# Fitting an antibody Fv to a VapC family toxin

The target is a type II toxin-antitoxin VapC family toxin from Nostocales: MSDERLFLDTVFIQALLNKRDQYHALARAFLPRVRAAAEVWVTEAVLVEVGNALSAVNRPTAVQFIQQCYNTANLKVVAVDTLLLNRALQLYSDSYLAPLWINHKLVKKSVKL

The starting antibody Fv: VH: QVQLVQSGAEVKKPGSSVKVSCKASGGSFRLSDFSWVRQAPGQGLEWMGSIFLLDGKINYAQKFQGRVTITADESTSTAYMELSSLRSEDTAVYYCARLGLFPGHHWGQGTLVTVSS VL: DIQMTQSPSSVSASVGDRVTITCRASQGIGYNLNWYQQKPGKAPKLLIYAASKLESGVPSRFSGSGSGTDFTLTISSLQPEDFATYYCQQGEYIWTFGQGTKVEIK

The site is largely helical. It combines hydrophobic residues (Leu16, Leu17, Leu31, Phe65) with two arginines (Arg28, Arg35) and a polar stretch around Thr61 and Gln64. Numbering is sequential along each chain. Antibody residues and mutations are marked VH or VL, and unmarked residues belong to the target.

Every structure and binding effect here comes from computational prediction, not measurement.

## CDR-H1 and the light-chain contacts

The first variant combines VH R30L and D33P with VL Y31G and Y93N, and is predicted to bind far worse than the start. VH Leu30 still lies against Thr61 but cannot make the arginine's hydrogen bonds to it and Asn58. The salt bridge from VH Asp33 to Arg35 disappears, as do both tyrosines' contacts. Any of these losses could matter.

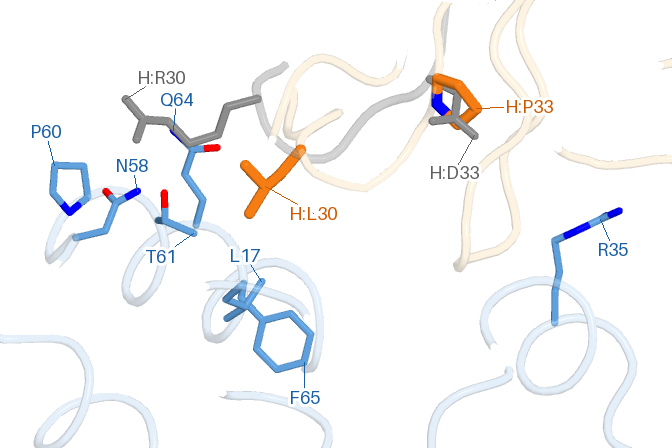
VH R30L and D33P near Asn58, Thr61 and Arg35, with old side chains gray, new ones orange and target residues blue. Only one of the repeated predictions is pictured each time, with dashes for its possible hydrogen bonds; the text follows the consensus of the predictions, so the two can differ.

VH P103T with VL N32D and Y93F is predicted to improve binding and becomes the working design. VL Phe93 stays against Arg28, without the tyrosine's hydrogen bond or Pro32 contact. VH Thr103 only grazes Arg35, and VL Asp32 makes no steady contact. Nearby, VH Asp33 switches from Arg35 to Arg28 and VH Phe102 gains Val34, so the benefit may be indirect.

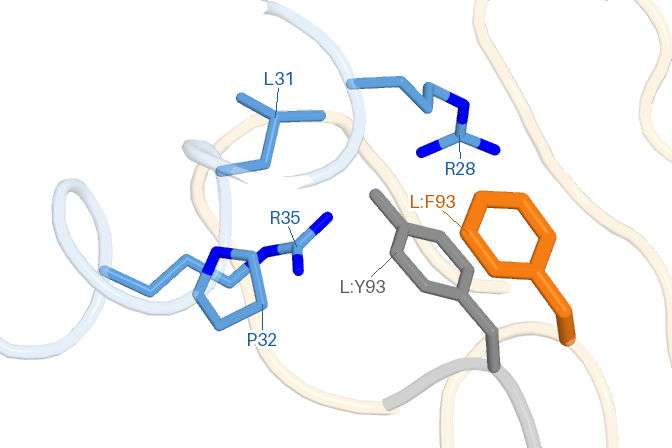
VL Y93F beside Arg28 and Pro32.

Adding VH G27Q and F102M plus VL K53W is predicted to be deleterious. VH Phe102 nestles among Leu8, Val34, Phe65, Thr72 and Leu75, while methionine keeps only Val34 and Thr72, probably filling the space less well. VL Trp53 finds backbone hydrogen bonds at Arg35 and Ala36, and VH Gln27 just brushes Gln67.

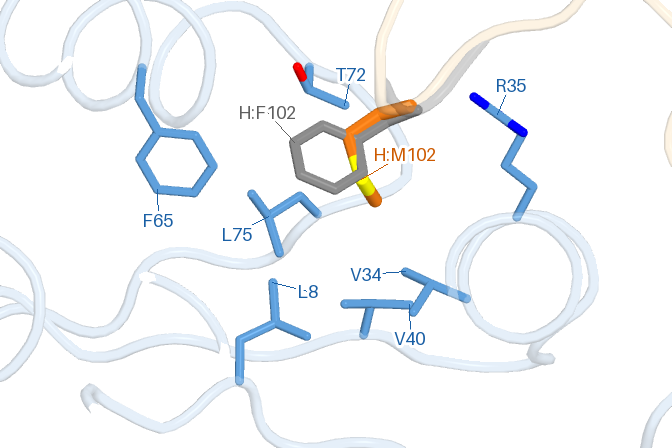
VH F102M among Leu8, Val34, Phe65, Thr72 and Leu75.

VH R30G paired with VL E92D is predicted to bind worse. Glycine gives up the arginine's hydrogen bonds to Asn58 and Thr61, and VH Ser28 loses its bond to Gln64. The shorter VL Asp92 pairs with Arg28 alone, where glutamate also reaches Arg35.

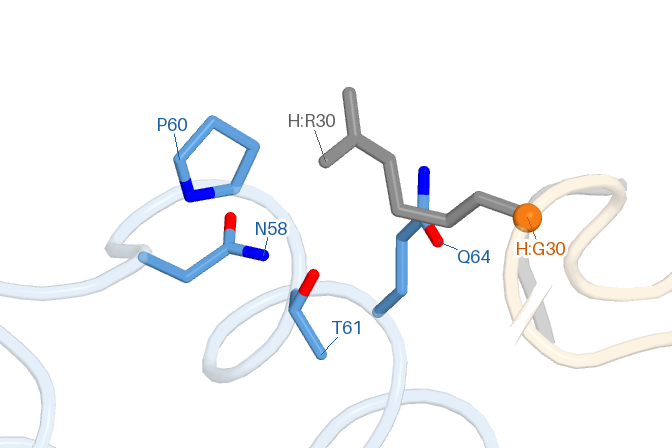
VH R30G near Asn58, Thr61 and Gln64.

For VH L99I with VL K53F, the prediction is much worse binding. VH Ile99 rests on Arg35 as leucine does. VL Phe53 touches Ser2 and Ala36 but lacks the lysine's hydrogen bond to the Ala37 backbone, and VL Ala50 loses Ala36. These modest changes do not fully explain the drop.

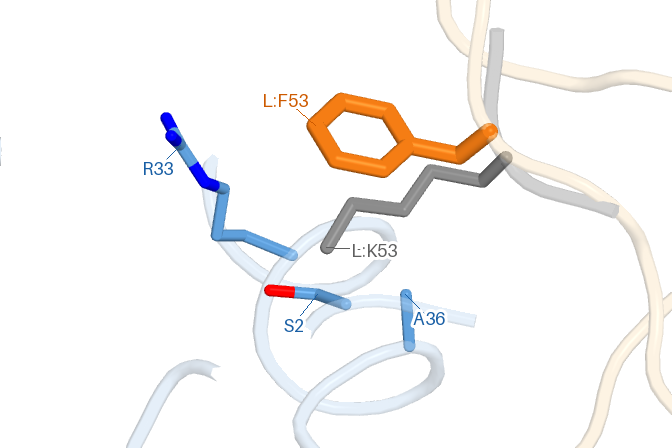
VL K53F near Ser2 and Ala36, with the old binder laid onto the new pose.

## CDR-H2 and its neighbors

A variant with VH L31Q, L54E, D55L and F102Y is predicted to impair binding severely. It cannot be placed reliably on the target, so its contacts are unknown. It makes three hydrophobic contact residues more polar and removes an acid that pairs with Arg28, all plausible costs.

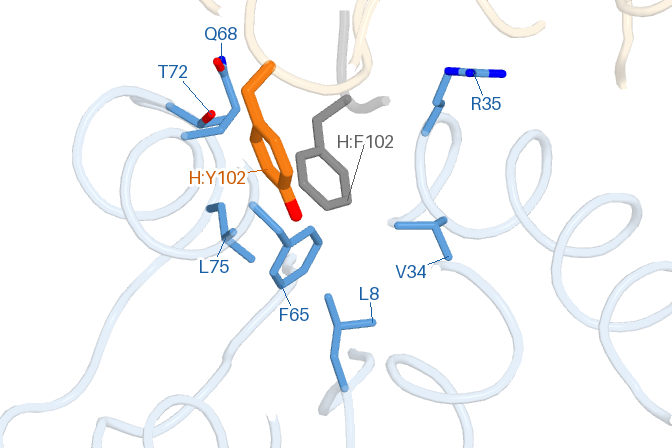
VH F102Y near Val34, Phe65 and Leu75, with the variant laid onto the earlier design's pose.

VH L54T and VL K53I together are predicted to bind far worse. VH Leu54 covers Leu16 and Leu17, whereas the smaller, more polar threonine hardly reaches the target, and neighboring VH Asp55 loses its Arg28 salt bridge. VL Ile53 cannot supply the lysine's hydrogen bond.

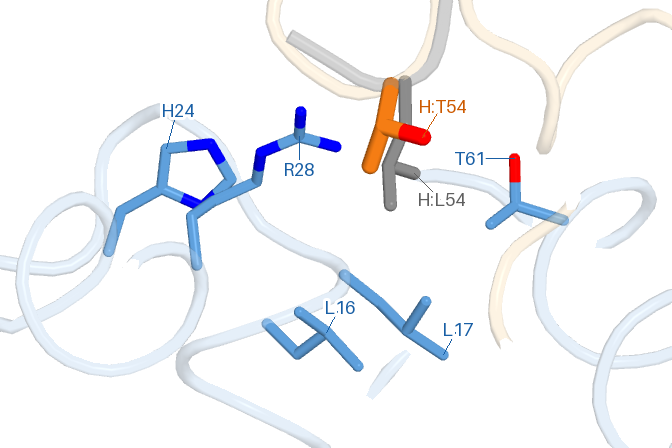
VH L54T beside Leu16, Leu17 and Arg28.

The reversion VH T103P, combined with VH H105N, is predicted to be strongly deleterious. Proline regains its Arg35 contact, but VH Phe102 loses Val34 and two VL contacts with the target's N-terminus vanish. VH residue 105 has no steady contact in either form. An altered loop shape is one possible cause.

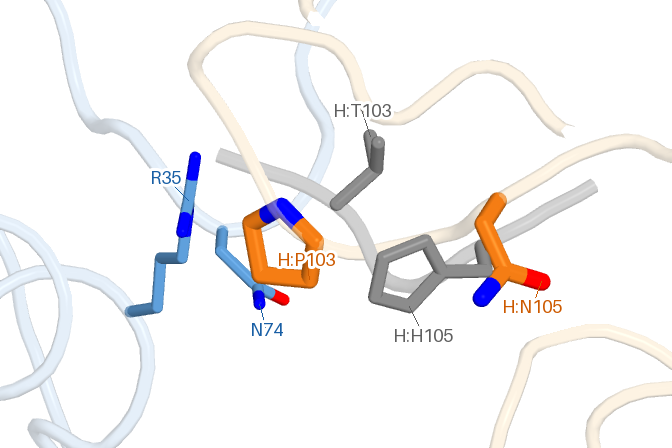
VH T103P and H105N, shown with Arg35 and Asn74.

With VH D33S and K57D, the Fv is predicted to bind better, and both mutations join the working design. VH Asp57 forms a salt bridge with Arg28, replacing a like-charged lysine that has no steady contact. VH Ser33 and VL Glu92 no longer pair with that arginine, but VH Phe52 settles against it and VH Asp55 gains contact with Lys19 and His24. The acid may simply be better placed in CDR-H2.

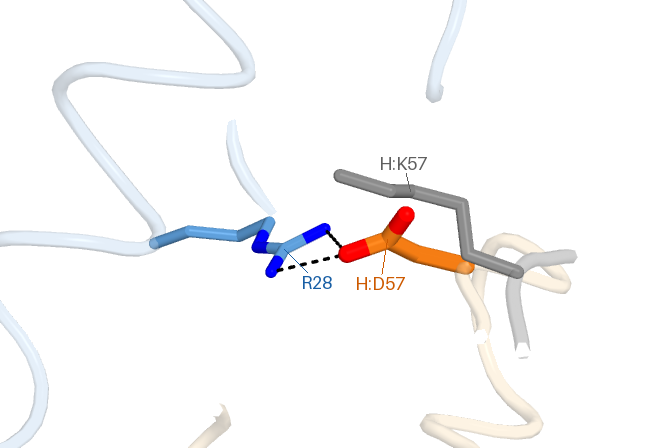
VH K57D beside Arg28.

## CDR-H3 and the surrounding loops

VH L101G with VL Y31W and Y49R is predicted to impair binding heavily. VH Leu101 lies against Leu31 and Phe65 while its backbone hydrogen-bonds to Arg35. Glycine loses all of this, and VH Gly100 loses its own bond to Arg35. VL Trp31 keeps only Met1, and VL Arg49 trades a bond to Asn74 for one to the Arg35 backbone.

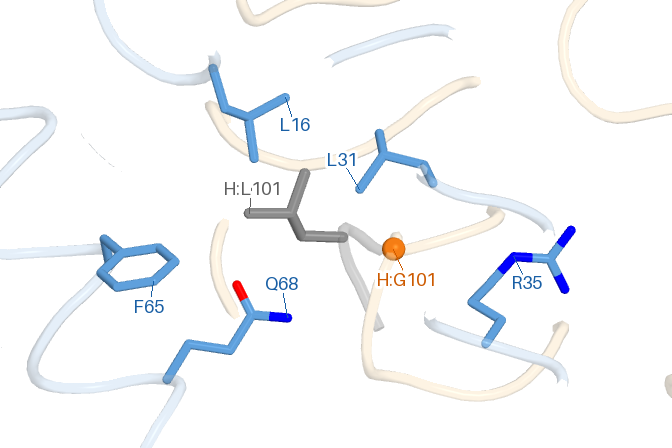
VH L101G near Leu31, Arg35 and Phe65.

Combining VH L101D with VL A50M and S52M is predicted to bind much worse. VH Asp101 abandons Leu31, Phe65 and Arg35 for a backbone bond to Gln68, as though the hydrophobic patch rejects its charge. VL Met50 adds contacts with Pro32 and Arg33, while VL Met52 loses Met1.

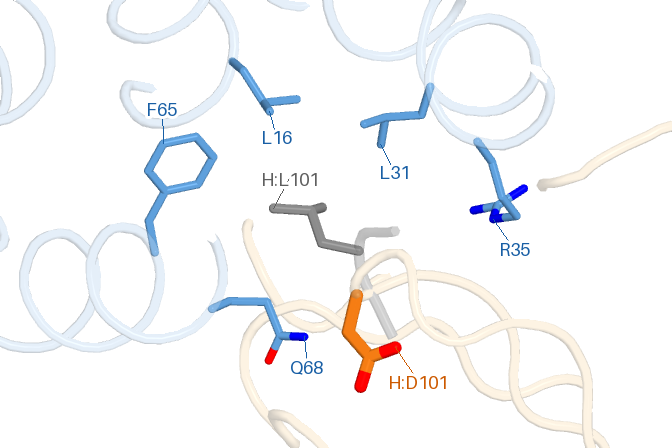
VH L101D near Leu31, Phe65 and Gln68.

The variant carrying VH L31F and VL Y31D, K53A and F93A is predicted to be highly deleterious. VH Phe31 keeps the leucine's partners and adds Thr61, but VH Ser28 lets go of Gln64. VL Asp31 loses the tyrosine's contacts, VL Ala53 loses the lysine's backbone bonds, and VL Ala93 scarcely meets Arg28. The ring's own effect cannot be separated from those losses.

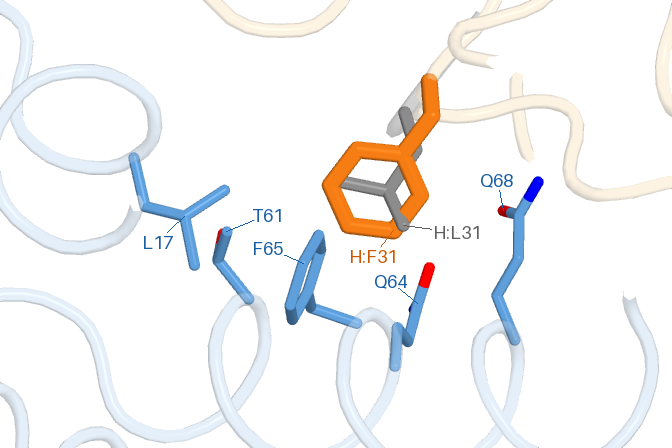
VH L31F against Thr61, Gln64, Phe65 and Gln68.

VH D57E and H105N with VL E55Q and I94T are predicted to be roughly neutral, so the working design stays. VH Glu57 preserves the Arg28 salt bridge, and the other three positions make no steady contact. Tolerance of VH H105N here points toward the proline as the cause of the earlier drop, without proving it.

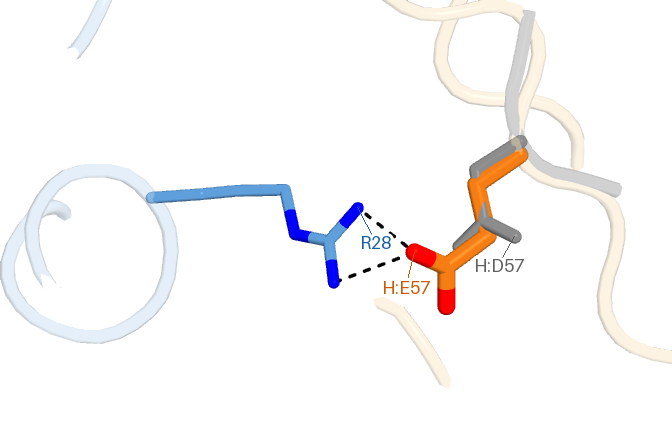
VH D57E beside Arg28.

VH L53I and L101F with VL E55Q and E92D are predicted to be beneficial, and all four are carried forward. VH Phe101 retains the leucine's contacts and extends to Leu16, which VH Leu54 releases. VL Asp92 keeps the Arg35 salt bridge and adds Pro32. The other two mutations make no steady contact. Fuller coverage of the hydrophobic patch is a likely contributor, though no variant isolates it.

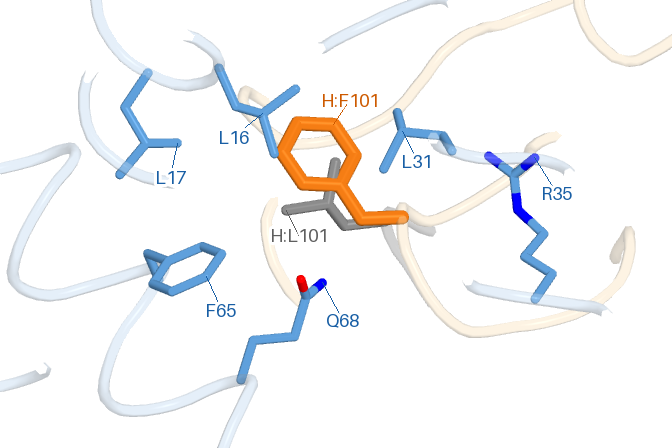
VH L101F against Leu16, Leu31, Arg35 and Phe65.

Next, VH R30H with F102G is predicted to bind far worse. VH His30 keeps the hydrogen bond to Thr61, but VH Gly102 leaves the ring's pocket essentially empty, and VH Gly100 loses its bond to Arg35. The missing ring is the likelier cause.

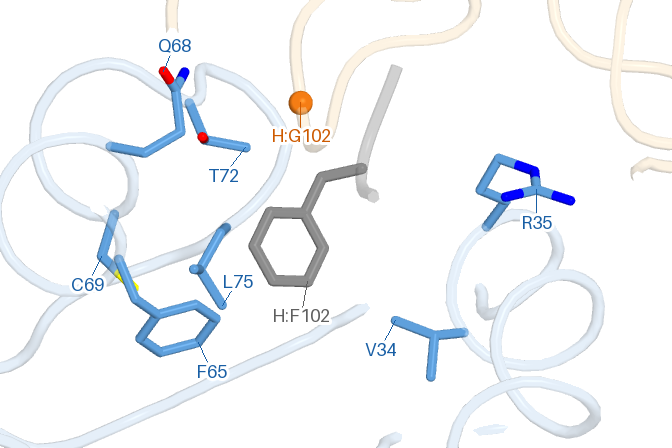
VH F102G among Val34, Phe65, Thr72 and Leu75.

A large loss of binding is predicted for VH F101G with VL D92N. Glycine uncovers Leu16, Leu31 and Phe65, and VH Phe102 loses Leu8 and Gln68. Uncharged VL Asn92 stays on Pro32 but cannot form the salt bridge. Arg35 thus loses both an acid and a backbone partner.

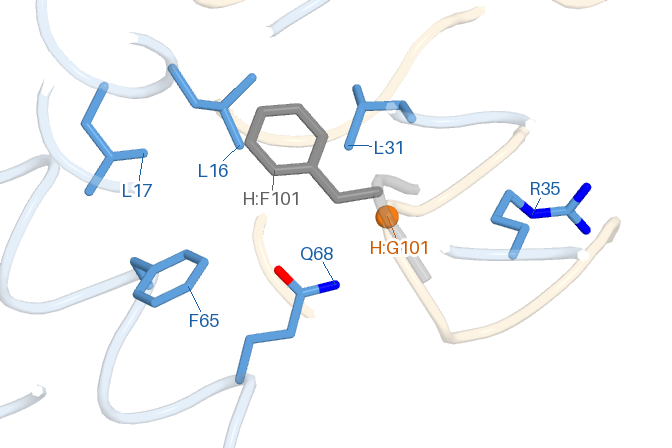
VH F101G near Leu16, Leu31, Arg35 and Phe65.

VH L99D, G100L and T103D are predicted to impair binding sharply. VH Asp99 does form a salt bridge with Arg35, but VH Leu100 loses the glycine's backbone bond and VH Asp103 only skims the target. The loop may need glycine's flexibility to present its backbone to Arg35.

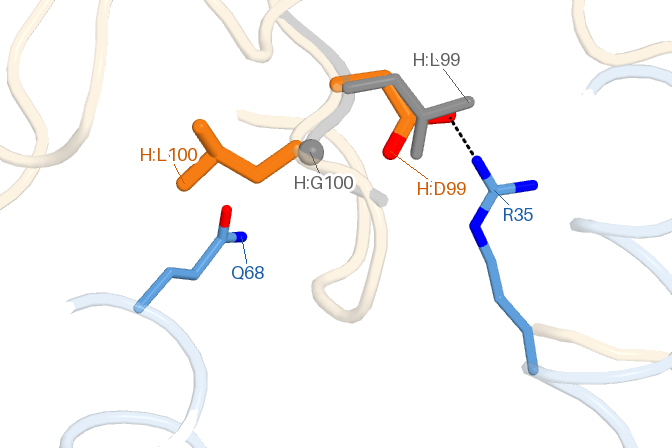
VH G100L and L99D near Arg35 and Gln68.

## What the target asks of a binder

The best design carries VH D33S, L53I, K57D, L101F and P103T, plus VL N32D, E55Q, E92D and Y93F. It is predicted to bind far better than the start, with a confidently modelled interface.

Its sequence: VH: QVQLVQSGAEVKKPGSSVKVSCKASGGSFRLSSFSWVRQAPGQGLEWMGSIFILDGDINYAQKFQGRVTITADESTSTAYMELSSLRSEDTAVYYCARLGFFTGHHWGQGTLVTVSS VL: DIQMTQSPSSVSASVGDRVTITCRASQGIGYDLNWYQQKPGKAPKLLIYAASKLQSGVPSRFSGSGSGTDFTLTISSLQPEDFATYYCQQGDFIWTFGQGTKVEIK

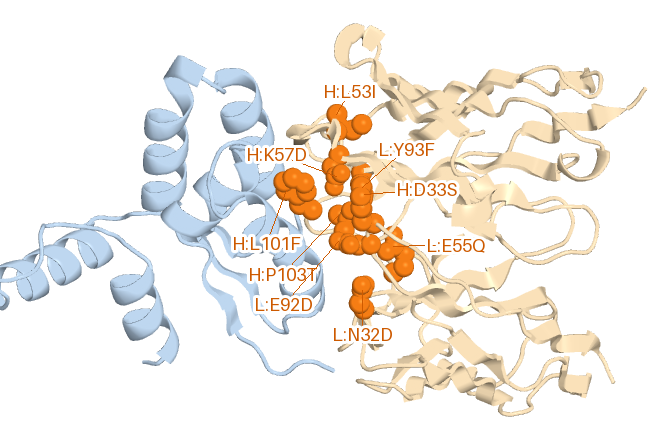
The final complex, with the target pale blue, the binder pale orange and side chains that differ from the start as orange spheres.

Mutations were always combined, so single-position preferences are inferences. The predictions favor large hydrophobic side chains at the tip of CDR-H3: VH Phe101 over Leu16, Leu31 and Phe65, and VH Phe102 in the pocket lined by Val34, Phe65 and Leu75. VH Leu54 extends that coverage to Leu17.

They also favor well-placed acids. Arg28 takes VH Asp55 and either acid at VH 57. Arg35 takes an acid at VL 92, along with backbone bonds from VH Gly100 and Phe101. At the edges, the favored designs keep VH Ser28 and Arg30 bonded to Gln64 and Thr61, VL Lys53 bonded to the target backbone, and VL Tyr31 against the N-terminus.

The predictions argue against shrinking the hydrophobic anchors, putting charge on them, replacing VH Gly100, or swapping VL Lys53 for a nonpolar residue.